Mutating an antibody against Vairimorpha sorting nexin-3

The starting design is an antibody Fv that sits across the strands and loops of sorting nexin-3 (SNX24) from Vairimorpha. Every structure here is computed, and each outcome rests on a prediction model's score for the interface, with nothing measured.

Target: MHLLKEEIIEGYISGSKCVSNSYTVYEIIIVTNIPNMKNHQVIYKRYSEFRDLHEQVKKEIKELPTFPKKKFWKLKEEIIKERILRFNFYIKYLCMLITKKEINEECKERILKFIRK

Starting design: VH: EVQLQESGPSLVKPSQTLSLTCSVTGDSVTSFLASWIRKFPGNKLEYMGYIRYNGSTFYHPSLKSRISITRDTSKNQHYLQLSSVTTEDTATYYCANVNFEYWGEGTLVTVSA VL: DIVLTQSPATLSVTPGDSVSLSCRASQSVKSLLHWYQQKSHESPRLLIKYAKMSASGIPSRFSGSGSGTDFTLSINSVETEDFGMYFCQQLSSDVYTFGGGTKLEIK

This is the structural model for those sequences.
Amino acid sequence: MHLLKEEIIEGYISGSKCVSNSYTVYEIIIVTNIPNMKNHQVIYKRYSEFRDLHEQVKKEIKELPTFPKKKFWKLKEEIIKERILRFNFYIKYLCMLITKKEINEECKERILKFIRK
Amino acid sequence: EVQLQESGPSLVKPSQTLSLTCSVTGDSVTSFLASWIRKFPGNKLEYMGYIRYNGSTFYHPSLKSRISITRDTSKNQHYLQLSSVTTEDTATYYCANVNFEYWGEGTLVTVSA
Amino acid sequence: DIVLTQSPATLSVTPGDSVSLSCRASQSVKSLLHWYQQKSHESPRLLIKYAKMSASGIPSRFSGSGSGTDFTLSINSVETEDFGMYFCQQLSSDVYTFGGGTKLEIK
């Protein structure tokens, strides 16, 4: 085992906040040793940005976690709670695929562009 | 479970080079970037720098002229060298991983004539 | 360097009291702030990561809050094993600076 030789990335949702009383962004903590990336960073993404990522990667990753659907008939707080749970699992899963090298370089770069932007 | 252990001499004379080893053992489930931190008398903590898996380094600007962090990946070890030490370098030295969840036990280094 | 100012420097309490420790950053670190406990002759122990997330194995009486520049570590019902030093650390820049510490001591 070569602990000092491995490229890793981990990500998880730490919370959410409302922007301008208009939409929710989800706070993502990213921890990595990948060169040319900050080792610790926080990024903010809204539902549609996760949706766009999903559309970019779903044809190349056969076994993706369930992507949360738009819900009209639930309390806003319930929707946010469900999305935190689902996005947390989703980002953890994509980061795990990068760390285990279980996706091609093109798909990896799409995920990293999402994290960088 | 990851374990870190610092080793090296406990007494160093002024103007000499302080050399320490951090040995890393355990499972590889945690993210890894090898860091060095020191704690001065009076409880002040100072981050010294890190080395990445690819050998790239970052050093605290105040130490940049005197510090070297290197690694031997085949031994799961990384090394701290601090040159031209003075009594102000007397501290307990720690190594830690990237998210600072795992710390070594620390090793006290006294710089004294 | 991002400066972290911890207050108070010393906090004297009786076991069972609830306390709050402050850490103020010289510029926004967003949520990139850790809290540590360090007892005499021990290594730092990570308590709270990224402002509000409990580290593995940490009792629920420890909690963190804040974002940006103002952060709080709360200890609900202090226990005798909680006495010692507490440090904050920012991870927003590669110079991962620490606060000067708060000493939690028995009254």
């Amino acid at each position: 085992m070569h602990l000092l030789k491995e490229e890793i990335i981990e990500g998880y949702i730490s919370g959410s906040k409302c922007v301008s009383n208009s939409y929710t962004v989800y706070e993502i903590i990213i921890v990595t040793n990948i060169p040319n990336m900050k080792n610790h960073q926080v990024i903010y993404k809204r539902y549609s940005e996760f949706r766009d990522l999903h559309e970019q990667v779903k044809k190349e990753i056969k076994e993706l976690p369930t992507f949360p659907k738009k819900k009209f008939w639930k309390l806003k707080e319930e929707i946010i709670k469900e999305r935190i749970l689902r996005f947390n699992f989703y980002i953890k899963y994509l980061c795990m695929l990068i760390t285990k090298k279980e996706i091609n370089e093109e798909c990896k770069e799409r995920i990293l562009k999402f994290i960088r932007k | 479970e990851v374990q870190l252990q610092e080793s090296g001499p406990s007494l160093v004379k002024p103007s000499q080079t302080l050399s320490l080893t951090c040995s890393v053992t355990g499972d590889s489930v945690t993210s890894f970037l090898a860091s060095w931190i020191r704690k001065f008398p009076g409880n002040k903590l100072e981050y010294m720098g890190y080395i990445r898996y690819n050998g790239s380094t970052f050093y605290h600007p105040s130490l940049k002229s005197r510090i070297s962090i290197t690694r031997d990946t085949s031994k799961n070890q990384h090394y701290l060298q601090l040159s031209s030490v003075t009594t102000e370098d007397t501290a307990t030295y720690y190594c830690a991983n990237v998210n600072f969840e795992y710390w070594g036990e620390g090793t006290l280094v006294t710089v004294s004539a | 360097d991002i400066v972290l100012t911890q207050s108070p420097a010393t906090l004297s309490v009786t076991p069972g009291d609830s306390v709050s420790l402050s850490c103020r950053a010289s510029q926004s670190v967003k949520s990139l702030l850790h809290w540590y406990q360090q007892k005499s002759h021990e290594s730092p122990r990570l308590l709270i990561k990224y402002a509000k997330m409990s580290a593995s194995g940490i009792p629920s009486r420890f909690s963190g809050s804040g974002s940006g520049t103002d952060f709080t570590l709360s200890i609900n019902s202090v226990e005798t094993e909680d006495f010692g030093m507490y440090f904050c650390q920012q991870l927003s820049s590669d110079v991962y600076t620490f606060g000067g510490g708060t000493k939690l001591e028995i009254k």

Numbering runs sequentially along each chain, without an antibody numbering scheme. The heavy chain mostly meets the target's N-terminal stretch and its loop from N33 to N39, while the light chain lies over strands carrying target Y12, I29, V31 and V42. Both chains reach target N39 and H40. Each design is built on, and compared with, the best so far, called the current lead.

The first design makes heavy-chain V29->H and Y50->T, and is inferior by the score. Position 29 only grazes the target with either residue. Threonine at 50 loses the tyrosine's hydrogen bond to target N39, presumably for lack of reach, and heavy-chain R52 loses its bond to N39 too.

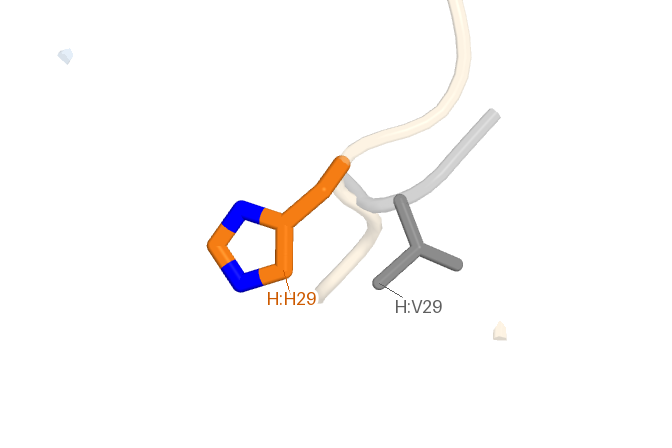
Heavy-chain V29->H, with the old side chain gray and the new one orange; target residues, blue in these close-ups, are too distant to be drawn here. Dashes in these pictures mark polar contacts in a single prediction; the text follows the consensus of the predictions, so the two can differ.

Heavy-chain D27->F with S28->V leaves the score about level. The original CDR-H1 residues merely brush target M1 and L3, and their hydrophobic replacements make no lasting contact. There seems to be little here to gain or lose.

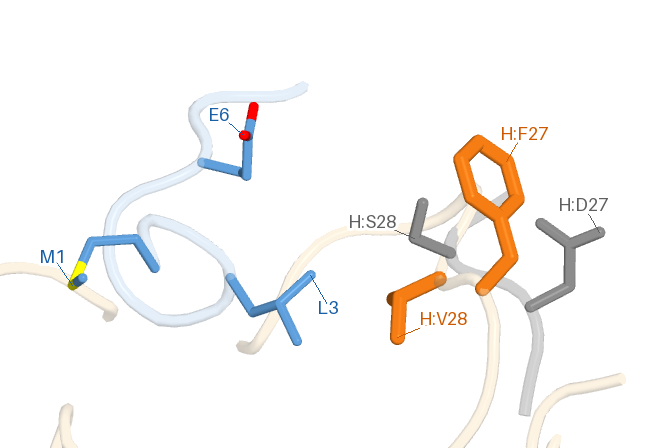
Heavy-chain D27->F and S28->V, with target M1, L3 and E6.

Pairing heavy-chain V29->K with light-chain L32->S gives an inferior score. The lysine hardly reaches the target. The leucine lies against target H40, Q41 and V42, whereas the small, polar serine only skims V42. Light-chain K30 gains contacts nearby, but they probably cannot replace the leucine's cover of that strand.

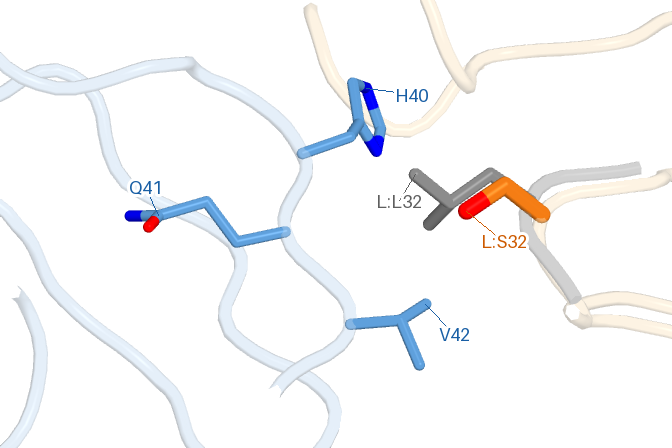
Light-chain L32->S, with target H40, Q41 and V42.

With heavy-chain D27->I and T30->V, the score is essentially unchanged. Isoleucine gives up faint contacts with target M1 and L3, and valine grazes target I8 much as threonine does. Again, added hydrophobicity finds little to bury itself against. The starting design remains the current lead.

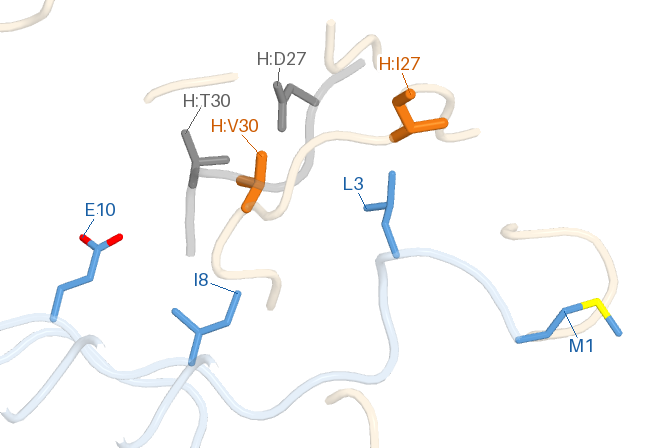
Heavy-chain D27->I and T30->V, with target M1, L3, I8 and E10.

The next design, heavy-chain Y53->I with light-chain Y96->K, is inferior. Y53 bridges two target loops, touching K5 through E7 as well as N33 and P35, and hydrogen bonding to E7. Isoleucine reaches only target L4 through E6. Lysine at 96 keeps a hydrogen bond to target N39 but loses the ring's packing against H40. Either loss could matter.

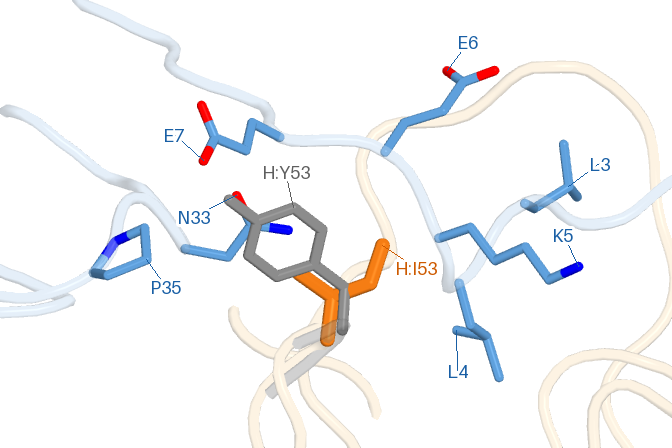
Heavy-chain Y53->I, with target L3 through E7, N33 and P35.

Light-chain K30->E and M53->I together score about the same as the current lead. The glutamate trades packing on target V42 for a salt bridge to K117, and the isoleucine keeps target Y12 while adding S14. The new contacts bring no net benefit, perhaps because an exposed salt bridge competes with water.

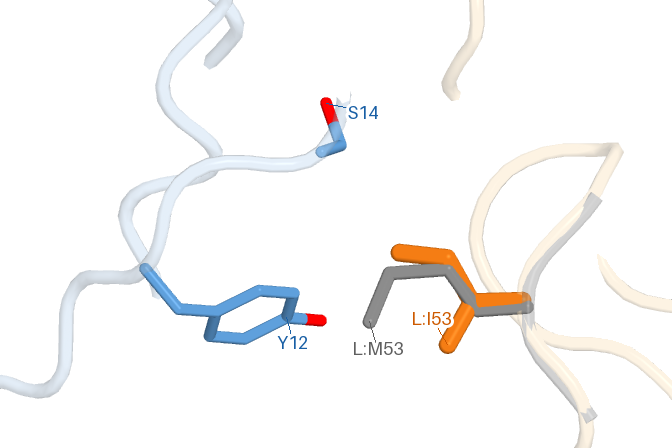
Light-chain M53->I, with target Y12 and S14.

Heavy-chain N54->D plus V98->L is superior by the score. Aspartate settles against target P35, which asparagine only brushes. In CDR-H3, leucine keeps the valine's contact with target V31 and its backbone hydrogen bond to H40, and extends to T32 and N39. A slightly longer hydrophobic side chain plausibly fills this spot better, though the two effects cannot be separated. Both mutations carry forward into the new current lead.

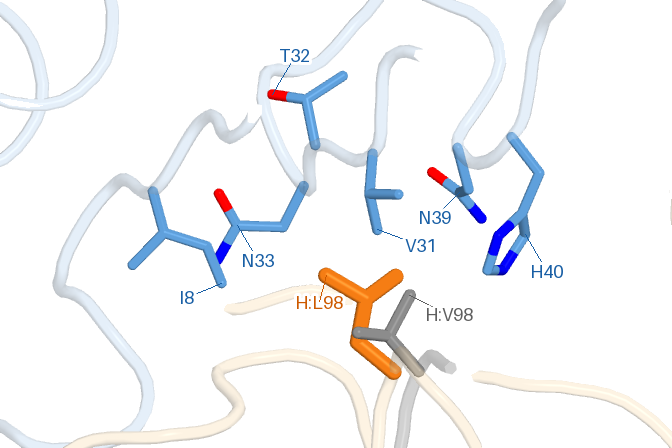
Heavy-chain V98->L, with target I8, V31, T32, N33, N39 and H40.

Combining heavy-chain Y53->I with L98->Y yields an inferior design. Isoleucine again loses the hydrogen bond to target E7 and the reach to N33 and P35. Tyrosine at 98 keeps target V31 and touches I8, but gives up T32 and N39, suggesting that a flat ring fits differently from a branched chain.

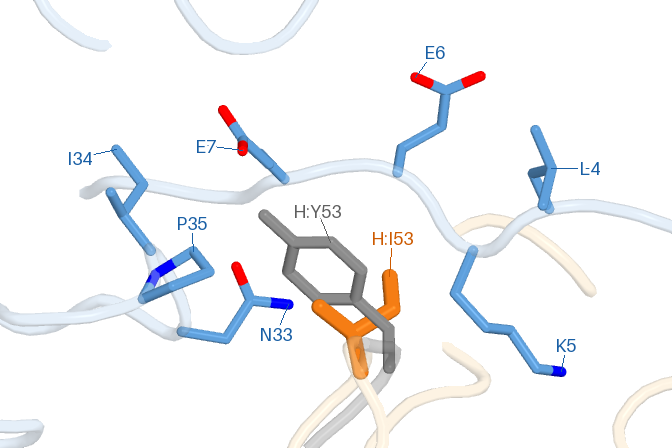
Heavy-chain Y53->I, with target L4 through E7 and N33 through P35.

Light-chain Y50->D and M53->R, both in CDR-L2, produce a superior score. The tyrosine spreads over target Y12, I29, V31 and H40. Aspartate lets go of V31 and H40 but keeps the others and hydrogen bonds to Y12, whose hydroxyl is a natural partner for a carboxylate. Arginine lies against Y12 as methionine does, despite a potentially repulsive approach to target K92.

Across the interface, heavy-chain V24 now meets target L4, V29 meets K5, and T30 forms a backbone-to-backbone hydrogen bond with L3. The gain may come from these distant changes as well as from either new side chain. This design becomes the current lead, keeping both mutations.

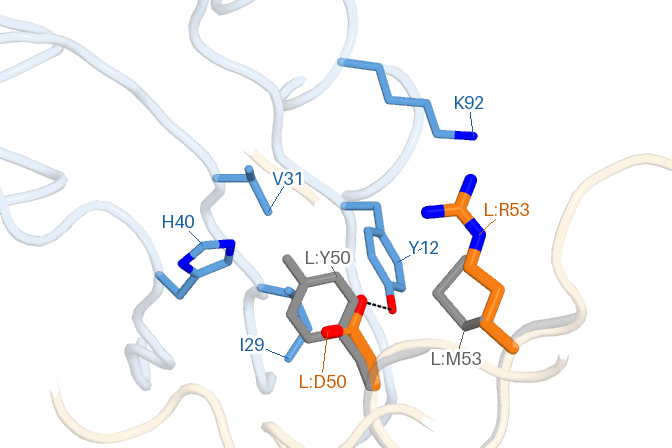
Light-chain Y50->D and M53->R, with target Y12, I29, V31, H40 and K92.

By the score, heavy-chain V29->L with L33->N is inferior. Position 33 touches target N33 either way, but leucine at 29 loses the valine's packing on target K5. Heavy-chain T30 also loses its backbone bonds to target L3 and K5, so even a modestly larger neighbor may disturb that pairing.

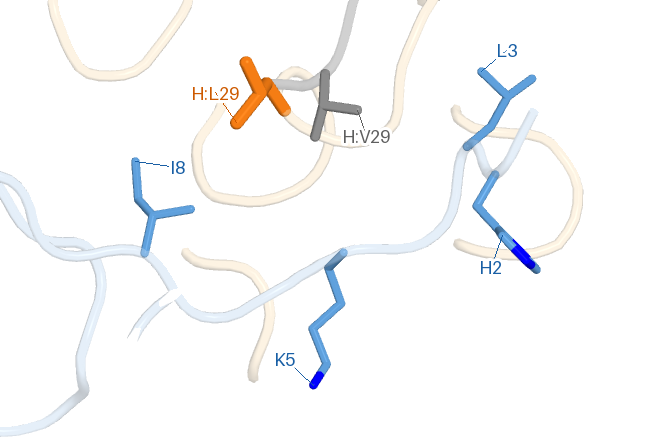
Heavy-chain V29->L, with target H2, L3, K5 and I8.

Heavy-chain V29->M and L98->Q also score as inferior. Methionine finds no stable contact, and the backbone bonds from heavy-chain T30 and F32 to the target's N-terminal stretch disappear. Glutamine stays on target V31 and bonds to the backbone of T32, but loses N39 and the backbone bond to H40. Every larger residue tried at 29 belongs to an inferior design, although always alongside another mutation.

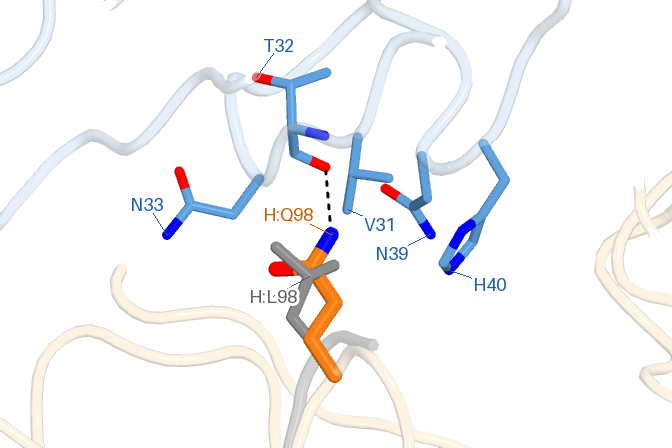
Heavy-chain L98->Q, with target V31, T32, N33, N39 and H40.

A design with heavy-chain L98->K and light-chain S92->N is inferior to the current lead. Asparagine adds a hydrogen bond to target K38, but lysine holds none of the leucine's contacts. The antibody shifts, and heavy-chain F32 moves onto target V31 and T32. A charge is probably hard to accommodate against this partly hydrophobic patch.

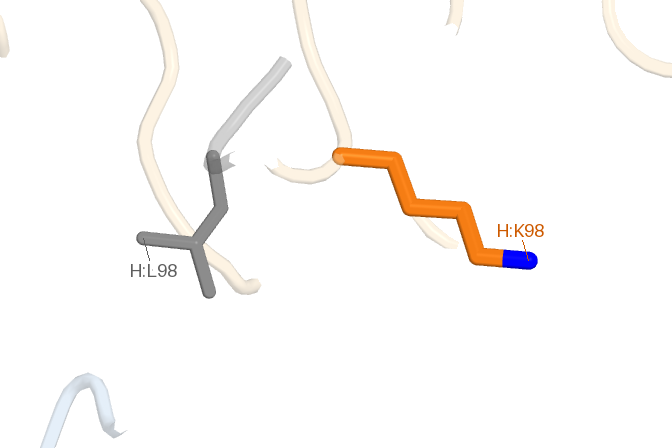
Heavy-chain L98->K, with the old binder laid onto the new pose and no target residue near enough to draw.

Heavy-chain N99->F with light-chain Y96->W is far inferior by the score. In the current lead, N99 and Y96 both hydrogen bond to target H40, and Y96 also bonds to N39. The replacements still pack, phenylalanine on target I8, E10 and V31 and tryptophan on N39 and H40, but those bonds are gone, as is heavy-chain T30's backbone pairing. Bulk appears to be a poor substitute for well-placed polar groups here.

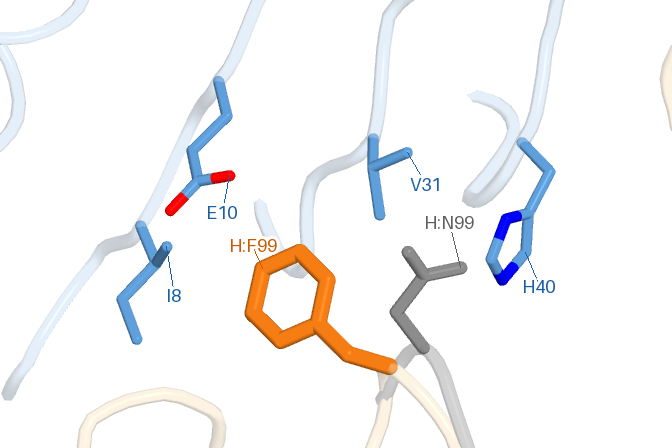
Heavy-chain N99->F, with target I8, E10, V31 and H40.

The score for heavy-chain F32->L with R52->Y is far inferior too. In the current lead, F32 lies along target L4 through E6, with a backbone bond to K5. R52 rests on target P35 and hydrogen bonds to N39 and the backbones of N33 and M37, a network that tyrosine's lone hydroxyl is unlikely to reproduce. The variant has no reliable predicted placement, so its contacts cannot show which mutation matters more.

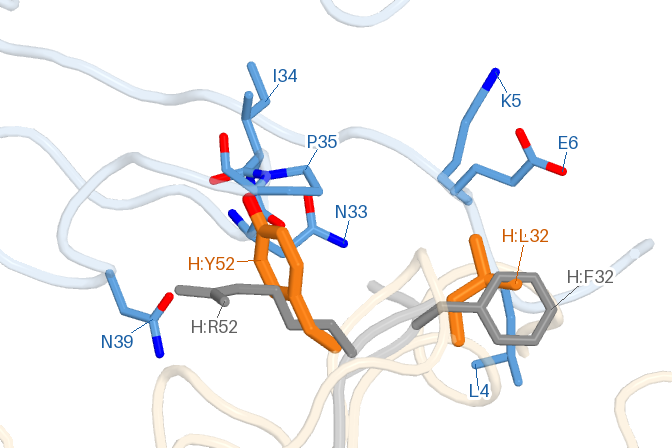
Heavy-chain F32->L and R52->Y, laid onto the earlier design's pose, with target L4 through E6, N33 through P35, and N39.

Heavy-chain N99->D, together with light-chain L91->F, proves far inferior. Phenylalanine packs on target H40 just as leucine does. Aspartate, though nearly the size of asparagine, loses the bond to H40 and scarcely touches V31, while heavy-chain contacts with target L3 through K5 slip. Both replacements tried at 99 accompany large drops, suggesting that the small neutral amide matters.

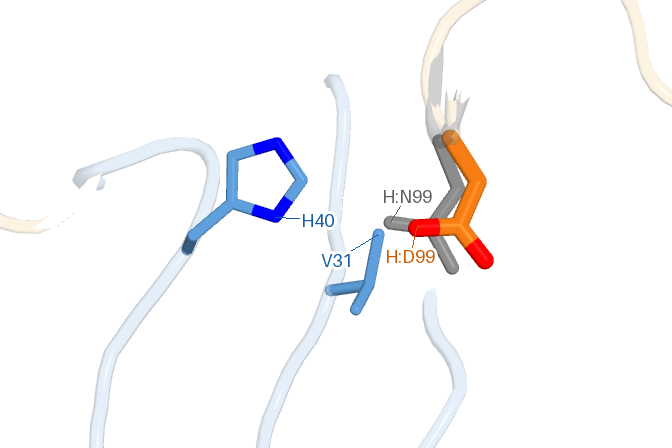
Heavy-chain N99->D, with target V31 and H40.

Making heavy-chain D54->E and F100->M results in an inferior score. Glutamate still rests on target P35, and methionine loses only a glancing contact with H40. These local changes explain little, though farther away heavy-chain V24, V29 and T30 again lose contacts with the N-terminal stretch.

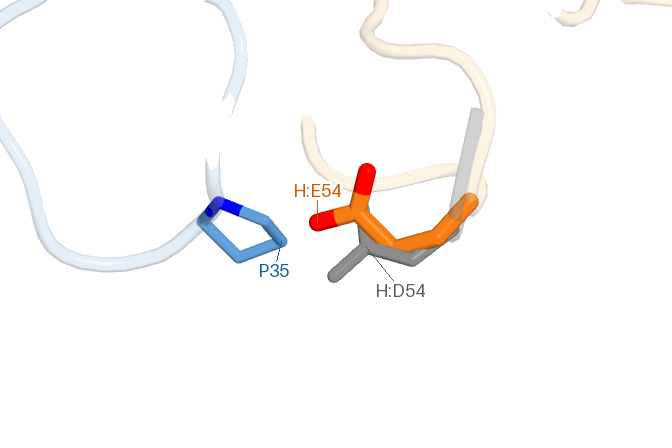
Heavy-chain D54->E, with target P35.

Heavy-chain Y50->F paired with L98->Q is inferior by the score. Phenylalanine preserves the packing on target N39. Glutamine again bonds to the backbone of target T32 at the expense of N39 and H40, and neighboring heavy-chain N99 loses its own bond to H40. The contacts point toward position 98, without isolating it.

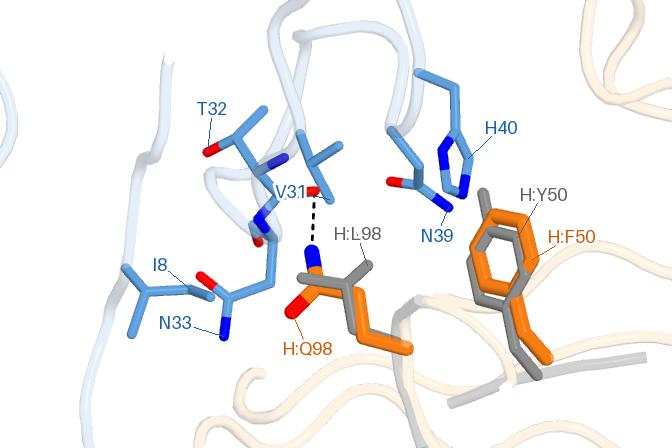
Heavy-chain Y50->F and L98->Q, with target I8, V31, T32, N33, N39 and H40.

The best design overall carries heavy-chain N54->D and V98->L with light-chain Y50->D and M53->R. It is far superior to the start by the score, and its interface is predicted with confidence.

Best design: VH: EVQLQESGPSLVKPSQTLSLTCSVTGDSVTSFLASWIRKFPGNKLEYMGYIRYDGSTFYHPSLKSRISITRDTSKNQHYLQLSSVTTEDTATYYCANLNFEYWGEGTLVTVSA VL: DIVLTQSPATLSVTPGDSVSLSCRASQSVKSLLHWYQQKSHESPRLLIKDAKRSASGIPSRFSGSGSGTDFTLSINSVETEDFGMYFCQQLSSDVYTFGGGTKLEIK

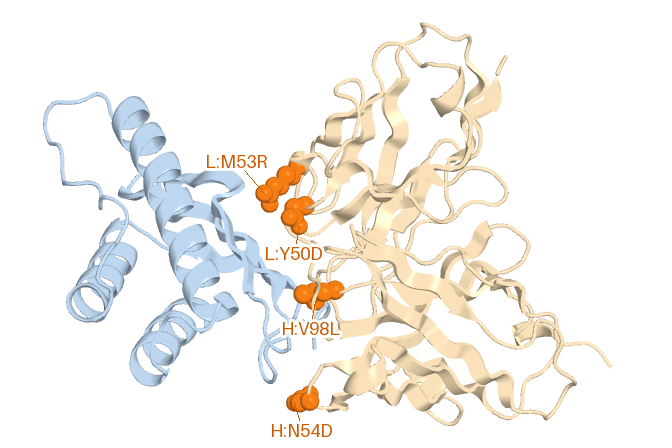
The whole final complex, with the target pale blue, the binder pale orange and the side chains that differ from the start as orange spheres.

What the predictions favor against this target is a fitted center around its V31, N39 and H40, although paired mutations make each single preference an inference. They favor a medium, branched hydrophobe at heavy-chain 98, with leucine faring best, and hydrogen-bonding partners for H40 in heavy-chain N99 and light-chain Y96. Light-chain L32 supplies hydrophobic cover for the adjoining strand, while light-chain D50 and R53 offer target Y12 a hydrogen bond and a long side chain to lie against.

For the target's loops, the predictions favor heavy-chain R52 to bond with the backbone around P35, a short D54 beside it, and Y53 to bridge across to E7. Along the N-terminal stretch, they favor keeping heavy-chain V29 small and F32 aromatic, with the backbones of T30 and F32 paired to the target's.

They weigh against larger residues at heavy-chain 29, aromatic, polar or charged ones at heavy-chain 98, and replacing the groups that hydrogen bond to target H40. Extra hydrophobicity at heavy-chain 27, 28 and 30 brings no predicted gain.